Design review of a nanobody against a Methanoregula tetratricopeptide repeat protein

The site on this Methanoregula tetratricopeptide repeat protein posed a mixed chemical problem. Aliphatic side chains lay among acidic and basic ones on a helical surface that ran out into a loop, so a binder had to cover a greasy patch while accommodating charges of both signs.

Target sequence: MTQIIKNGGIPLEAQYMYHHALYLSMLGRKEEALNDFQRAIVIAPRFCEALNAMGNCLDELERYDEAVRKFDKLIEIDPNHTEARIKRETILKKISFSGKAPADPVKRHRIS

Starting nanobody: EVQLVESGGGLVQAGGSLRLSCVASGIILSKHLIAWYRQPPGNERDWVATIYRDSTLYADSVKGRFTVSRDNAKNTLYLQMNSLEPEDTATYYCWDMRNSIWGQGTLVTVSS

Structure prediction before any mutation:
Amino acid sequence: MTQIIKNGGIPLEAQYMYHHALYLSMLGRKEEALNDFQRAIVIAPRFCEALNAMGNCLDELERYDEAVRKFDKLIEIDPNHTEARIKRETILKKISFSGKAPADPVKRHRIS
Amino acid sequence: EVQLVESGGGLVQAGGSLRLSCVASGIILSKHLIAWYRQPPGNERDWVATIYRDSTLYADSVKGRFTVSRDNAKNTLYLQMNSLEPEDTATYYCWDMRNSIWGQGTLVTVSS
């Protein structure tokens, strides 16, 4: 069965995952929200709204390296995305200031 | 193995200029957040400048006098320091955030 694609060609399944993740995030269940955002991005790798929301969620969890990478992908897709560029710059400042003192390695961070 | 090696430090008169280099191996510099820090004698390390993709950031104390740049072909980061002041005297380090690796540092001494 062919699904009707809305919102710039994003499959409905990805849209459901995205909206469910937003709901979980609103409830404070940030790690579960990230899982659903990730599933939405697996289905639709260019889903800018999901990338943006995931980046914001990661920033709130202070997982800055991961957040920067989500905004990187968003900026790659939409180079003129003002919010993503501002968010990335703000996070870069947070990283730079925190590096003044010894910090834990980013080994736990999953970079692909 | 990941390694960062700073060079270019030395003795310079106030008002002078100096260019520091940070050569990287084991990583591709253009894909990493790399920063310059400095540690004045007897003091804490202070952030100086950060470069990430198309973003550059500077501490207020060096803005307008220092410029960070990258030569991707040589996998090398530069710090151009102009209008040097005695307060700029420090050991200068480059730092790779992803691996939490510091170089061994290069000493800059600015005499009055």
């Amino acid at each position: 069965m062919t699904q009707i694609i809305k919102n710039g060609g994003i499959p409905l399944e990805a849209q459901y995952m995205y909206h469910h993740a937003l709901y979980l995030s609103m409830l404070g269940r940030k790690e579960e929200a990230l899982n659903d955002f990730q599933r939405a991005i697996v289905i639709a790798p260019r889903f800018c709204e999901a990338l943006n929301a995931m980046g914001n969620c990661l920033d709130e969890l202070e997982r800055y390296d991961e957040a920067v990478r989500k905004f990187d992908k968003l900026i790659e897709i939409d180079p003129n995305h003002t919010e993503a560029r501002i968010k990335r710059e703000t996070i870069l400042k947070k990283i730079s200031f925190s590096g003044k003192a010894p910090a834990d390695p980013v080994k736990r961070h999953r970079i692909s | 193995e990941v390694q960062l090696v700073e060079s270019g430090g030395g003795l310079v008169q106030a008002g002078g200029s100096l260019r520091l280099s940070c050569v990287a191996s084991g990583i591709i510099l253009s894909k990493h957040l790399i920063a310059w820090y400095r540690q004045p004698p007897g003091n804490e390390r202070d952030w100086v400048a950060t470069i990430y993709r198309d973003s550059t950031l500077y501490a207020d104390s060096v803005k307008g006098r220092f410029t960070v740049s990258r030569d991707n072909a040589k996998n090398t980061l530069y710090l151009q320091m102009n209008s040097l002041e005695p307060e700029d005297t420090a050991t200068y380090y480059c730092w790779d955030m992803r691996n939490s690796i510091w170089g061994q540092g290069t000493l800059v001494t600015v005499s009055s």

Nothing was assayed; all structures and binding effects were model predictions. Residues are numbered sequentially along each chain, not by an antibody scheme. Each mutant was built on and compared with the template, the best design up to that point, and edited residues are always the binder's.

1. Y52M+R53K+D54Y rewrote part of CDR2. Y52 had lain against target V68, R88 and L92 and hydrogen-bonded to D72, while R53 formed a salt bridge with target D72, and D54 with target R85 and R88. The mutant was predicted to bind far worse. It had no reliable pose, so any role of the lost charge pairing remained an inference.

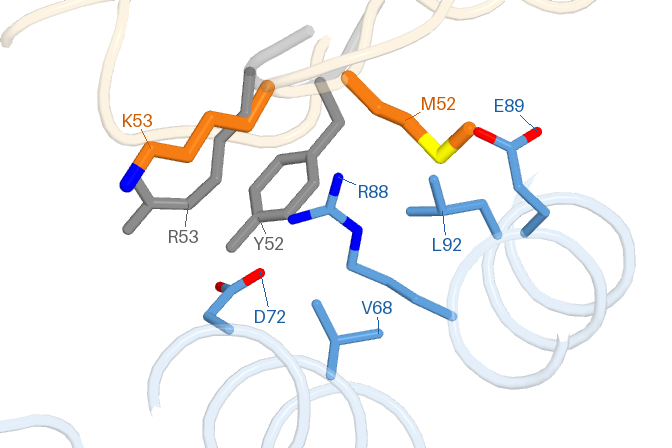
Y52M and R53K overlaid on the earlier pose near target D72, R88 and L92, with old side chains gray, new ones orange and target residues blue. These views use one predicted model apiece and draw its polar contacts as dashes; a bond that most other predictions lack is treated as absent in the text.

2. L33I+R53K+M97Y edited all three CDRs. L33 had touched target L92 and I95, R53 target D72, and M97 target D65 and I95. The combination was predicted to enhance affinity greatly and became the template. In a shifted pose, I33 added target V68, Y97 added target Y64, and binder R98 paired with target D65. Broader coverage plausibly outweighed the salt bridge lost at K53.

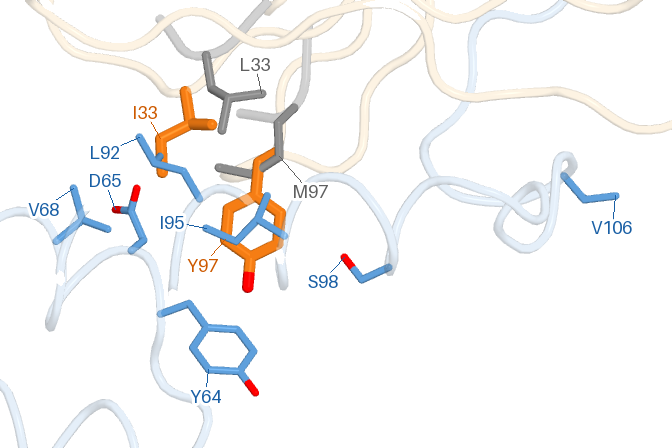
M97Y and L33I with target Y64, D65, V68, L92 and I95.

3. W95F+Y97I+S100Y altered CDR3, where W95 had covered target I95 and G99, Y97 had met target Y64, D65 and I95, and S100 had no steady partner. These edits produced looser computed binding. The binder shifted, with all three new residues meeting target P102. Smaller side chains at 95 and 97 probably covered the helices less well.

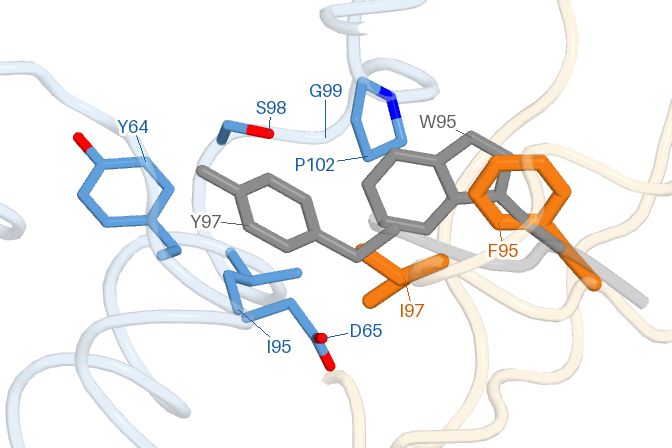
Y97I and W95F with target Y64, D65, I95 and P102.

4. I33L+R98W restored the original leucine and replaced a charge with a ring. I33 had touched target V68, L92 and I95; R98 had paired with target D65 but sat near target R69. Predicted binding improved, and both edits were kept. The pose moved, W98 took over target V68, and Y97 hydrogen-bonded to the target D65 backbone. Nonpolar coverage and relief of like-charge repulsion may both have helped.

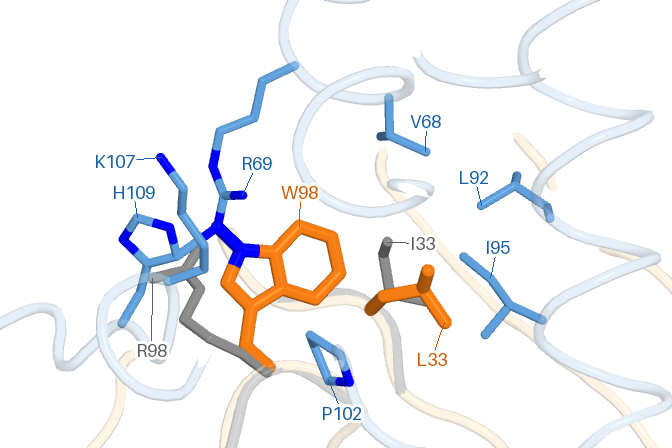
R98W and I33L near target V68, R69 and L92, with the old binder overlaid on the new pose.

5. I27V+Y52N+D54Y changed I27, which had no steady contact, along with Y52 on target V68, D72, R88 and L92, and D54 on target R85 and R88. The binder's modelled hold was far weaker. No dependable pose emerged. Asparagine could offer a hydrogen bond but not a ring's surface, and tyrosine lacked aspartate's charge.

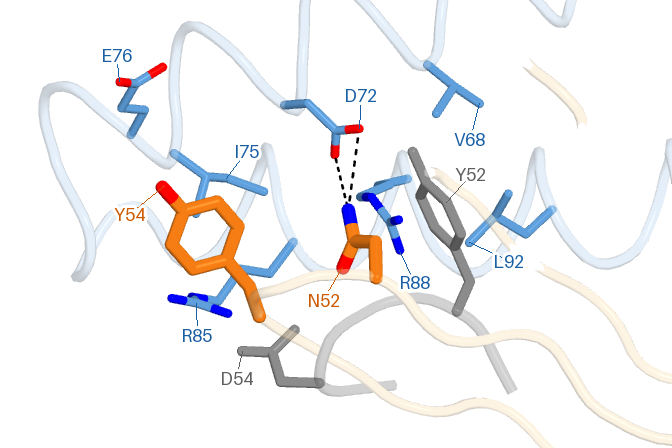
Y52N and D54Y with target D72, R85, R88 and L92.

6. L33S+Y52L+S55G shrank three side chains. L33 and Y52 had shared target L92, and S55 had hydrogen-bonded to target E89. The model suggested far less avid binding and could not place the mutant with confidence. Losing nonpolar surface and two hydrogen-bonding hydroxyls at once was a plausible cause.

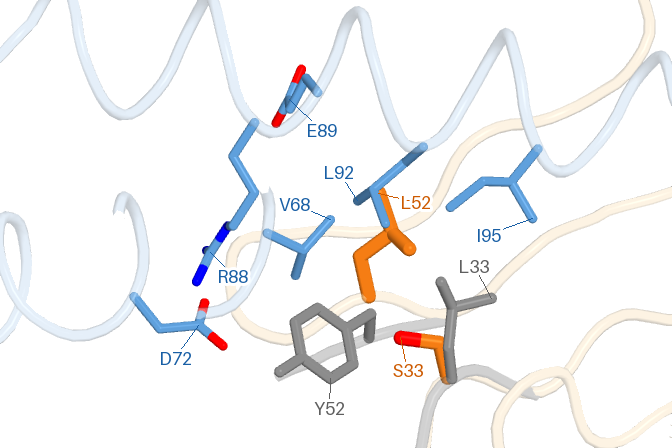
Y52L and L33S overlaid on the earlier pose near target D72, L92 and I95.

7. K31M+T50L replaced two polar residues: K31 had touched target I111, and T50 had hydrogen-bonded to target S96. This mutant was predicted to bind worse. M31 found no steady partner, L50 met target L92, and Y97 lost its backbone hydrogen bond. The extra nonpolar contact apparently did not repay these losses.

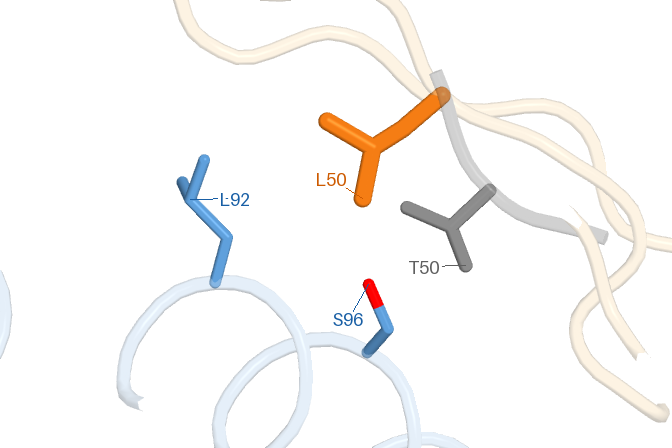
T50L with target L92 and S96.

8. I34M+K53R+S100N involved lightly engaged positions. I34 had no steady contact, K53 rested against target D72, and S100 only grazed target A101. The edits were predicted to enhance affinity, and all three entered the template. R53 regained its salt bridge to target D72 despite nearby R88, N100 settled against target A101, and M34 stayed out of contact. The bridge was an attractive explanation, though not tested alone.

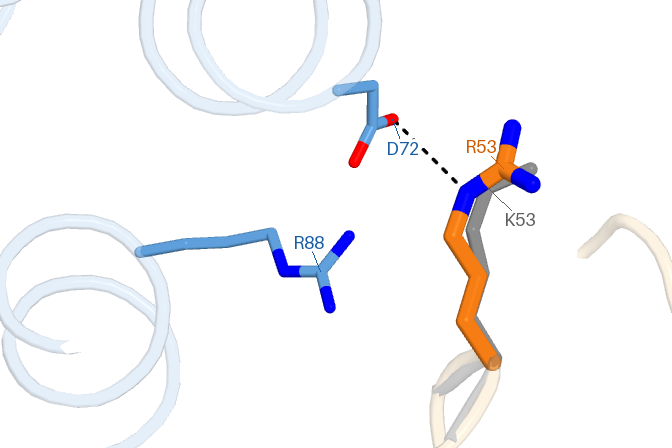
K53R with target D72 and R88.

9. L33P+S55V replaced L33, on target L92 and I95, and S55, hydrogen-bonded to target E89. The pair produced roughly equivalent computed binding, and the template was retained. P33 kept only target L92, while V55 lay against target E89 and L92 without the hydrogen bond. New packing may have offset the losses.

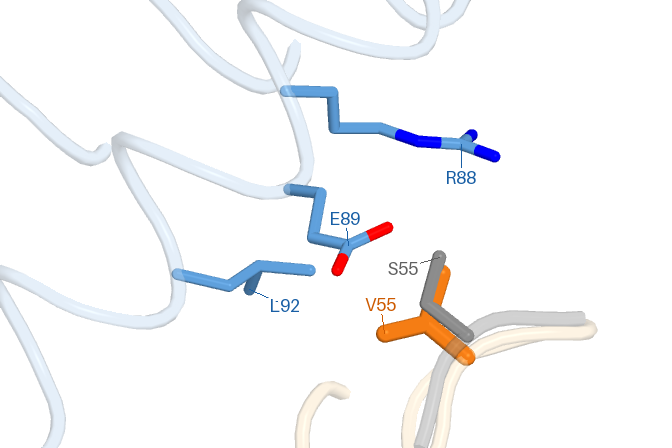
S55V with target R88, E89 and L92.

10. L57Y+W95T+Y97F changed L57, on target L92 and K93; W95, on target I95, G99 and K100; and Y97, which spanned target D65, I95, A101 and P102. Predicted binding was severely impaired. Y57 added target S96, but the pose shifted, T95 had no steady partner, and F97 lost target D65. Threonine was probably too small to fill the indole's place.

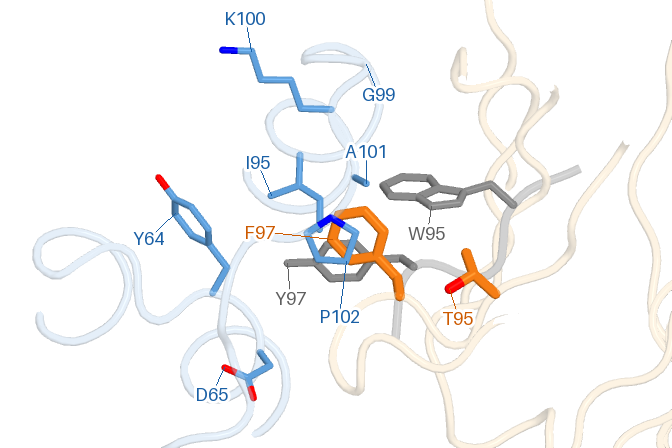
Y97F and W95T with target D65, I95, G99 and P102.

11. T50V+Y52H+Y97H removed hydroxyls from three residues that had hydrogen-bonded to the target, at S96, D72 and the D65 backbone respectively. The modelled hold was much weaker, with no trustworthy pose. Valine could not hydrogen-bond, and histidine may have lacked tyrosine's reach.

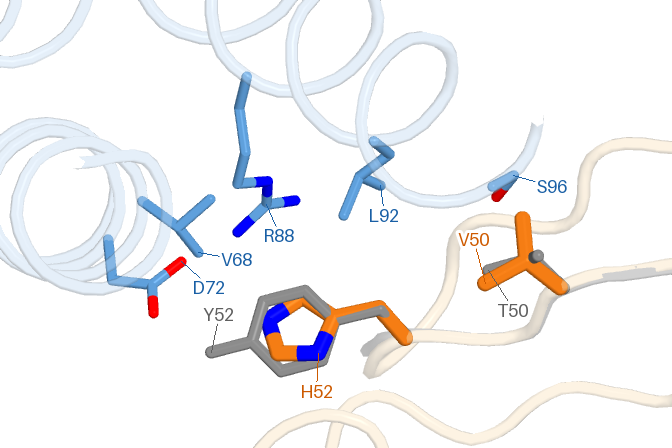
Y52H and T50V overlaid on the earlier pose near target D72, L92 and S96.

12. S55L+N100W enlarged S55, beside target E89, and N100, beside target A101. The mutant was expected to bind far less avidly. L55 met target E89 and L92, and W100 reached target P102, A103 and R108. However, the pose shifted, W95 left target I95, and binder Y37 lost its hydrogen bond to the target S96 backbone. Added bulk seemed to displace established contacts.

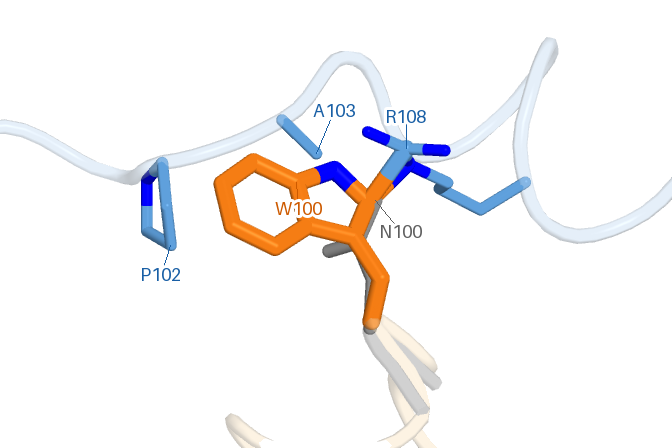
N100W near target P102, A103 and R108, with the old binder overlaid on the new pose.

13. Y52Q+D54W+S55V replaced the CDR2 residues that had bonded to target D72, R85 and R88, and E89, respectively. The prediction was much worse binding. Q52 hydrogen-bonded to target R88 and kept L92 but lost V68 and D72; W54 touched target I75, and V55 target L92. These contacts were apparently poor substitutes for the ring and salt bridges.

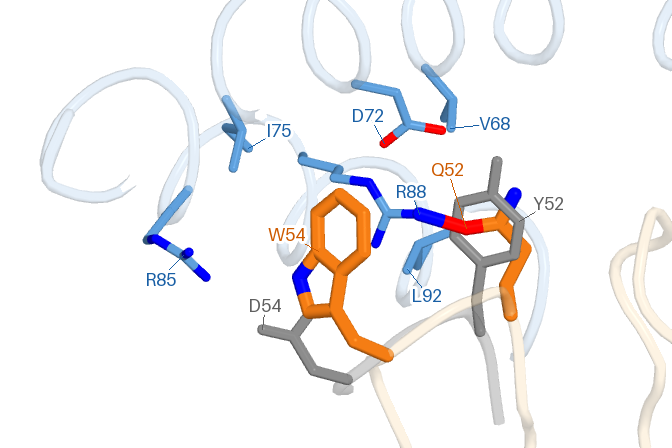
Y52Q and D54W with target D72, I75, R85 and R88.

14. L33F+Y52V+R53K changed L33, on target L92 and I95, and both residues bonded to target D72. It was predicted to reduce affinity sharply. F33 kept leucine's partners, but V52 reached only target L92, K53 scarcely met the target, and the unedited D54 lost both salt bridges. This suggested that the CDR2 contacts depended on one another.

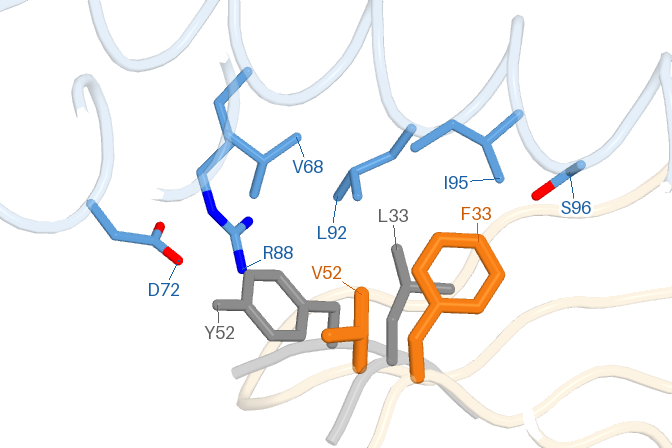
Y52V and L33F with target V68, D72, L92 and I95.

15. L33I+W95Y edited the two residues that flanked target I95, with W95 also covering target G99 and K100. The edits produced far looser modelled binding. I33 kept its position's contacts, whereas Y95 met only target P102 in a shifted pose, and Y97 lost its backbone hydrogen bond. Since an earlier template had carried I33, losing tryptophan was the likelier cause.

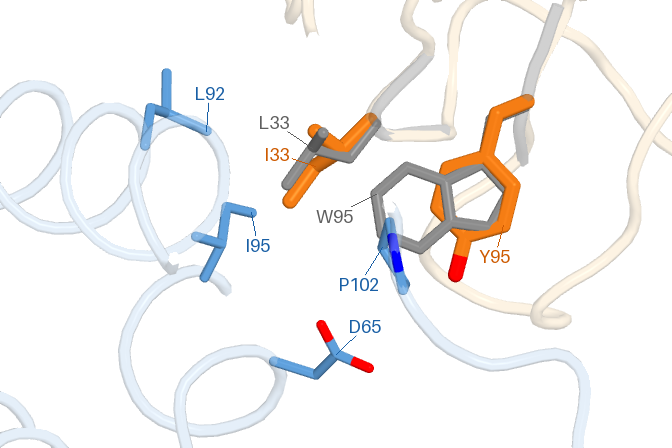
W95Y and L33I near target L92, I95 and P102, with the old binder overlaid on the new pose.

16. L33V+D54N+L57G trimmed two leucines that had shared target L92 and neutralized the partner of target R85 and R88. Computed binding was impaired. V33 lost target I95, and neither N54 nor G57 made steady contact. The similarly sized asparagine's failure to engage suggested that charge mattered at 54.

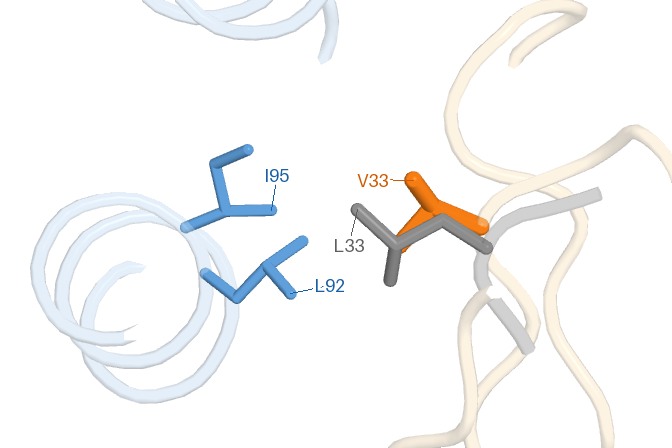
L33V with target L92 and I95.

17. L57I+Y97F+W98R changed L57, on target L92 and K93; Y97, bonded to the target D65 backbone; and W98, on target D65 and V68. The predicted hold was weaker. I57 and F97 packed broadly, but F97 could not make the hydrogen bond, and S55 lost target E89. R98 sat near target R69 with no salt bridge, probably adding repulsion.

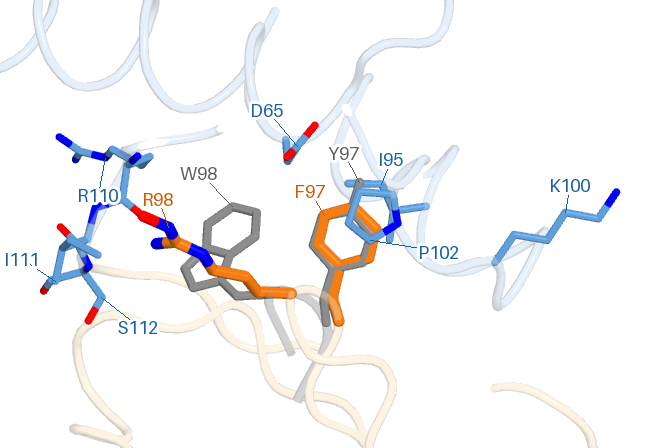
Y97F and W98R with target D65, I95, K100 and P102.

18. Y97L+W98K+N100T replaced both CDR3 rings on target D65, plus the asparagine on target A101. The mutant was expected to bind much less avidly. The pose shifted, L97 kept only target I95, and K98 and T100 had no steady partners. Flexible or smaller side chains seemed unable to replace the aromatic surface.

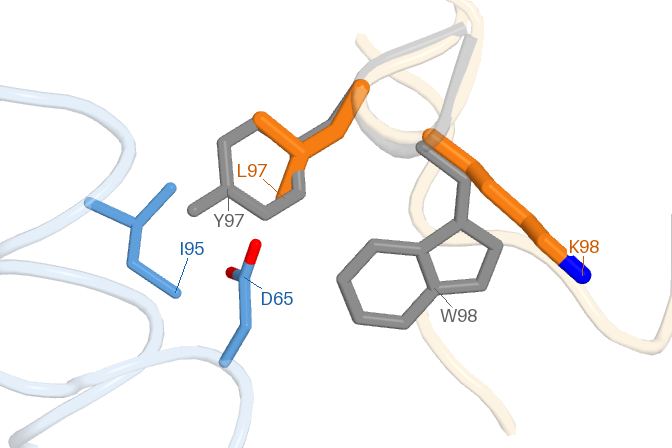
Y97L and W98K near target D65 and I95, with the old binder overlaid on the new pose.

19. Y52I+R53Y moved the tyrosine one position along, replacing Y52, on target V68, D72, R88 and L92, and R53, paired with target D72. Binding was predicted to be far worse, and no credible pose was found. A neighboring ring apparently could not restore the original geometry.

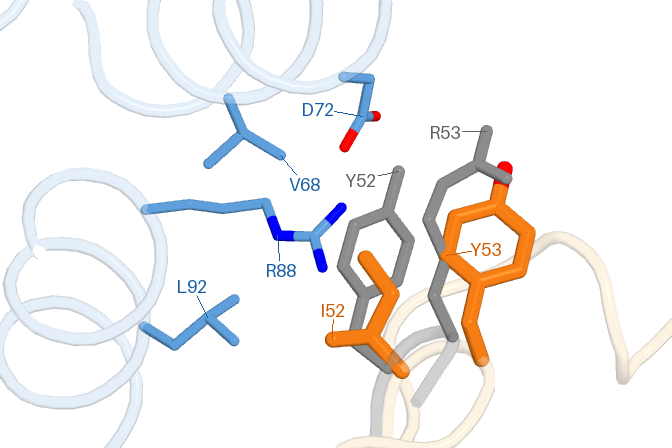
Y52I and R53Y overlaid on the earlier pose near target V68, D72, R88 and L92.

The best design was mutant 8, which differed from the start by I34M+M97Y+R98W+S100N. It had a confidently modelled interface and far better predicted binding than the start.

Final sequence: EVQLVESGGGLVQAGGSLRLSCVASGIILSKHLMAWYRQPPGNERDWVATIYRDSTLYADSVKGRFTVSRDNAKNTLYLQMNSLEPEDTATYYCWDYWNNIWGQGTLVTVSS

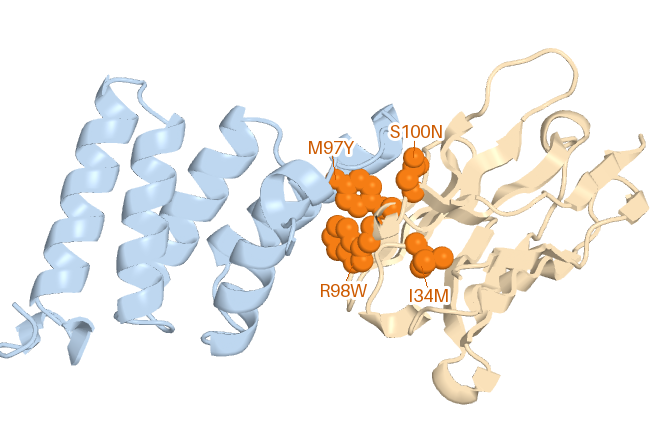
The final complex, with the target pale blue, the binder pale orange and side chains that differ from the start as orange spheres.

The predictions favored nonpolar coverage of target V68, L92 and I95, bordered by matched polar contacts. In CDR2, that meant Y52 to combine packing with a hydrogen bond to target D72, R53 to pair with the same aspartate, and an acid at 54 for target R85 and R88. Every mutant lacking Y52 fared far worse, although each carried other edits too. In CDR3, the model preferred W95 over target I95 and G99, Y97 reaching the target D65 backbone, and W98 on target V68.

Leucines at 33 and 57 suited target L92, while binder T50 and Y37 supplied hydrogen bonds to target S96. Positions 33 and 55 showed some latitude. The predictions argued against smaller side chains at 52, 95 and 97, loss of the charge at 54, a positive residue at 98 near target R69, and bulky aromatics at 100, which accompanied shifts toward the target loop at the expense of helical contacts.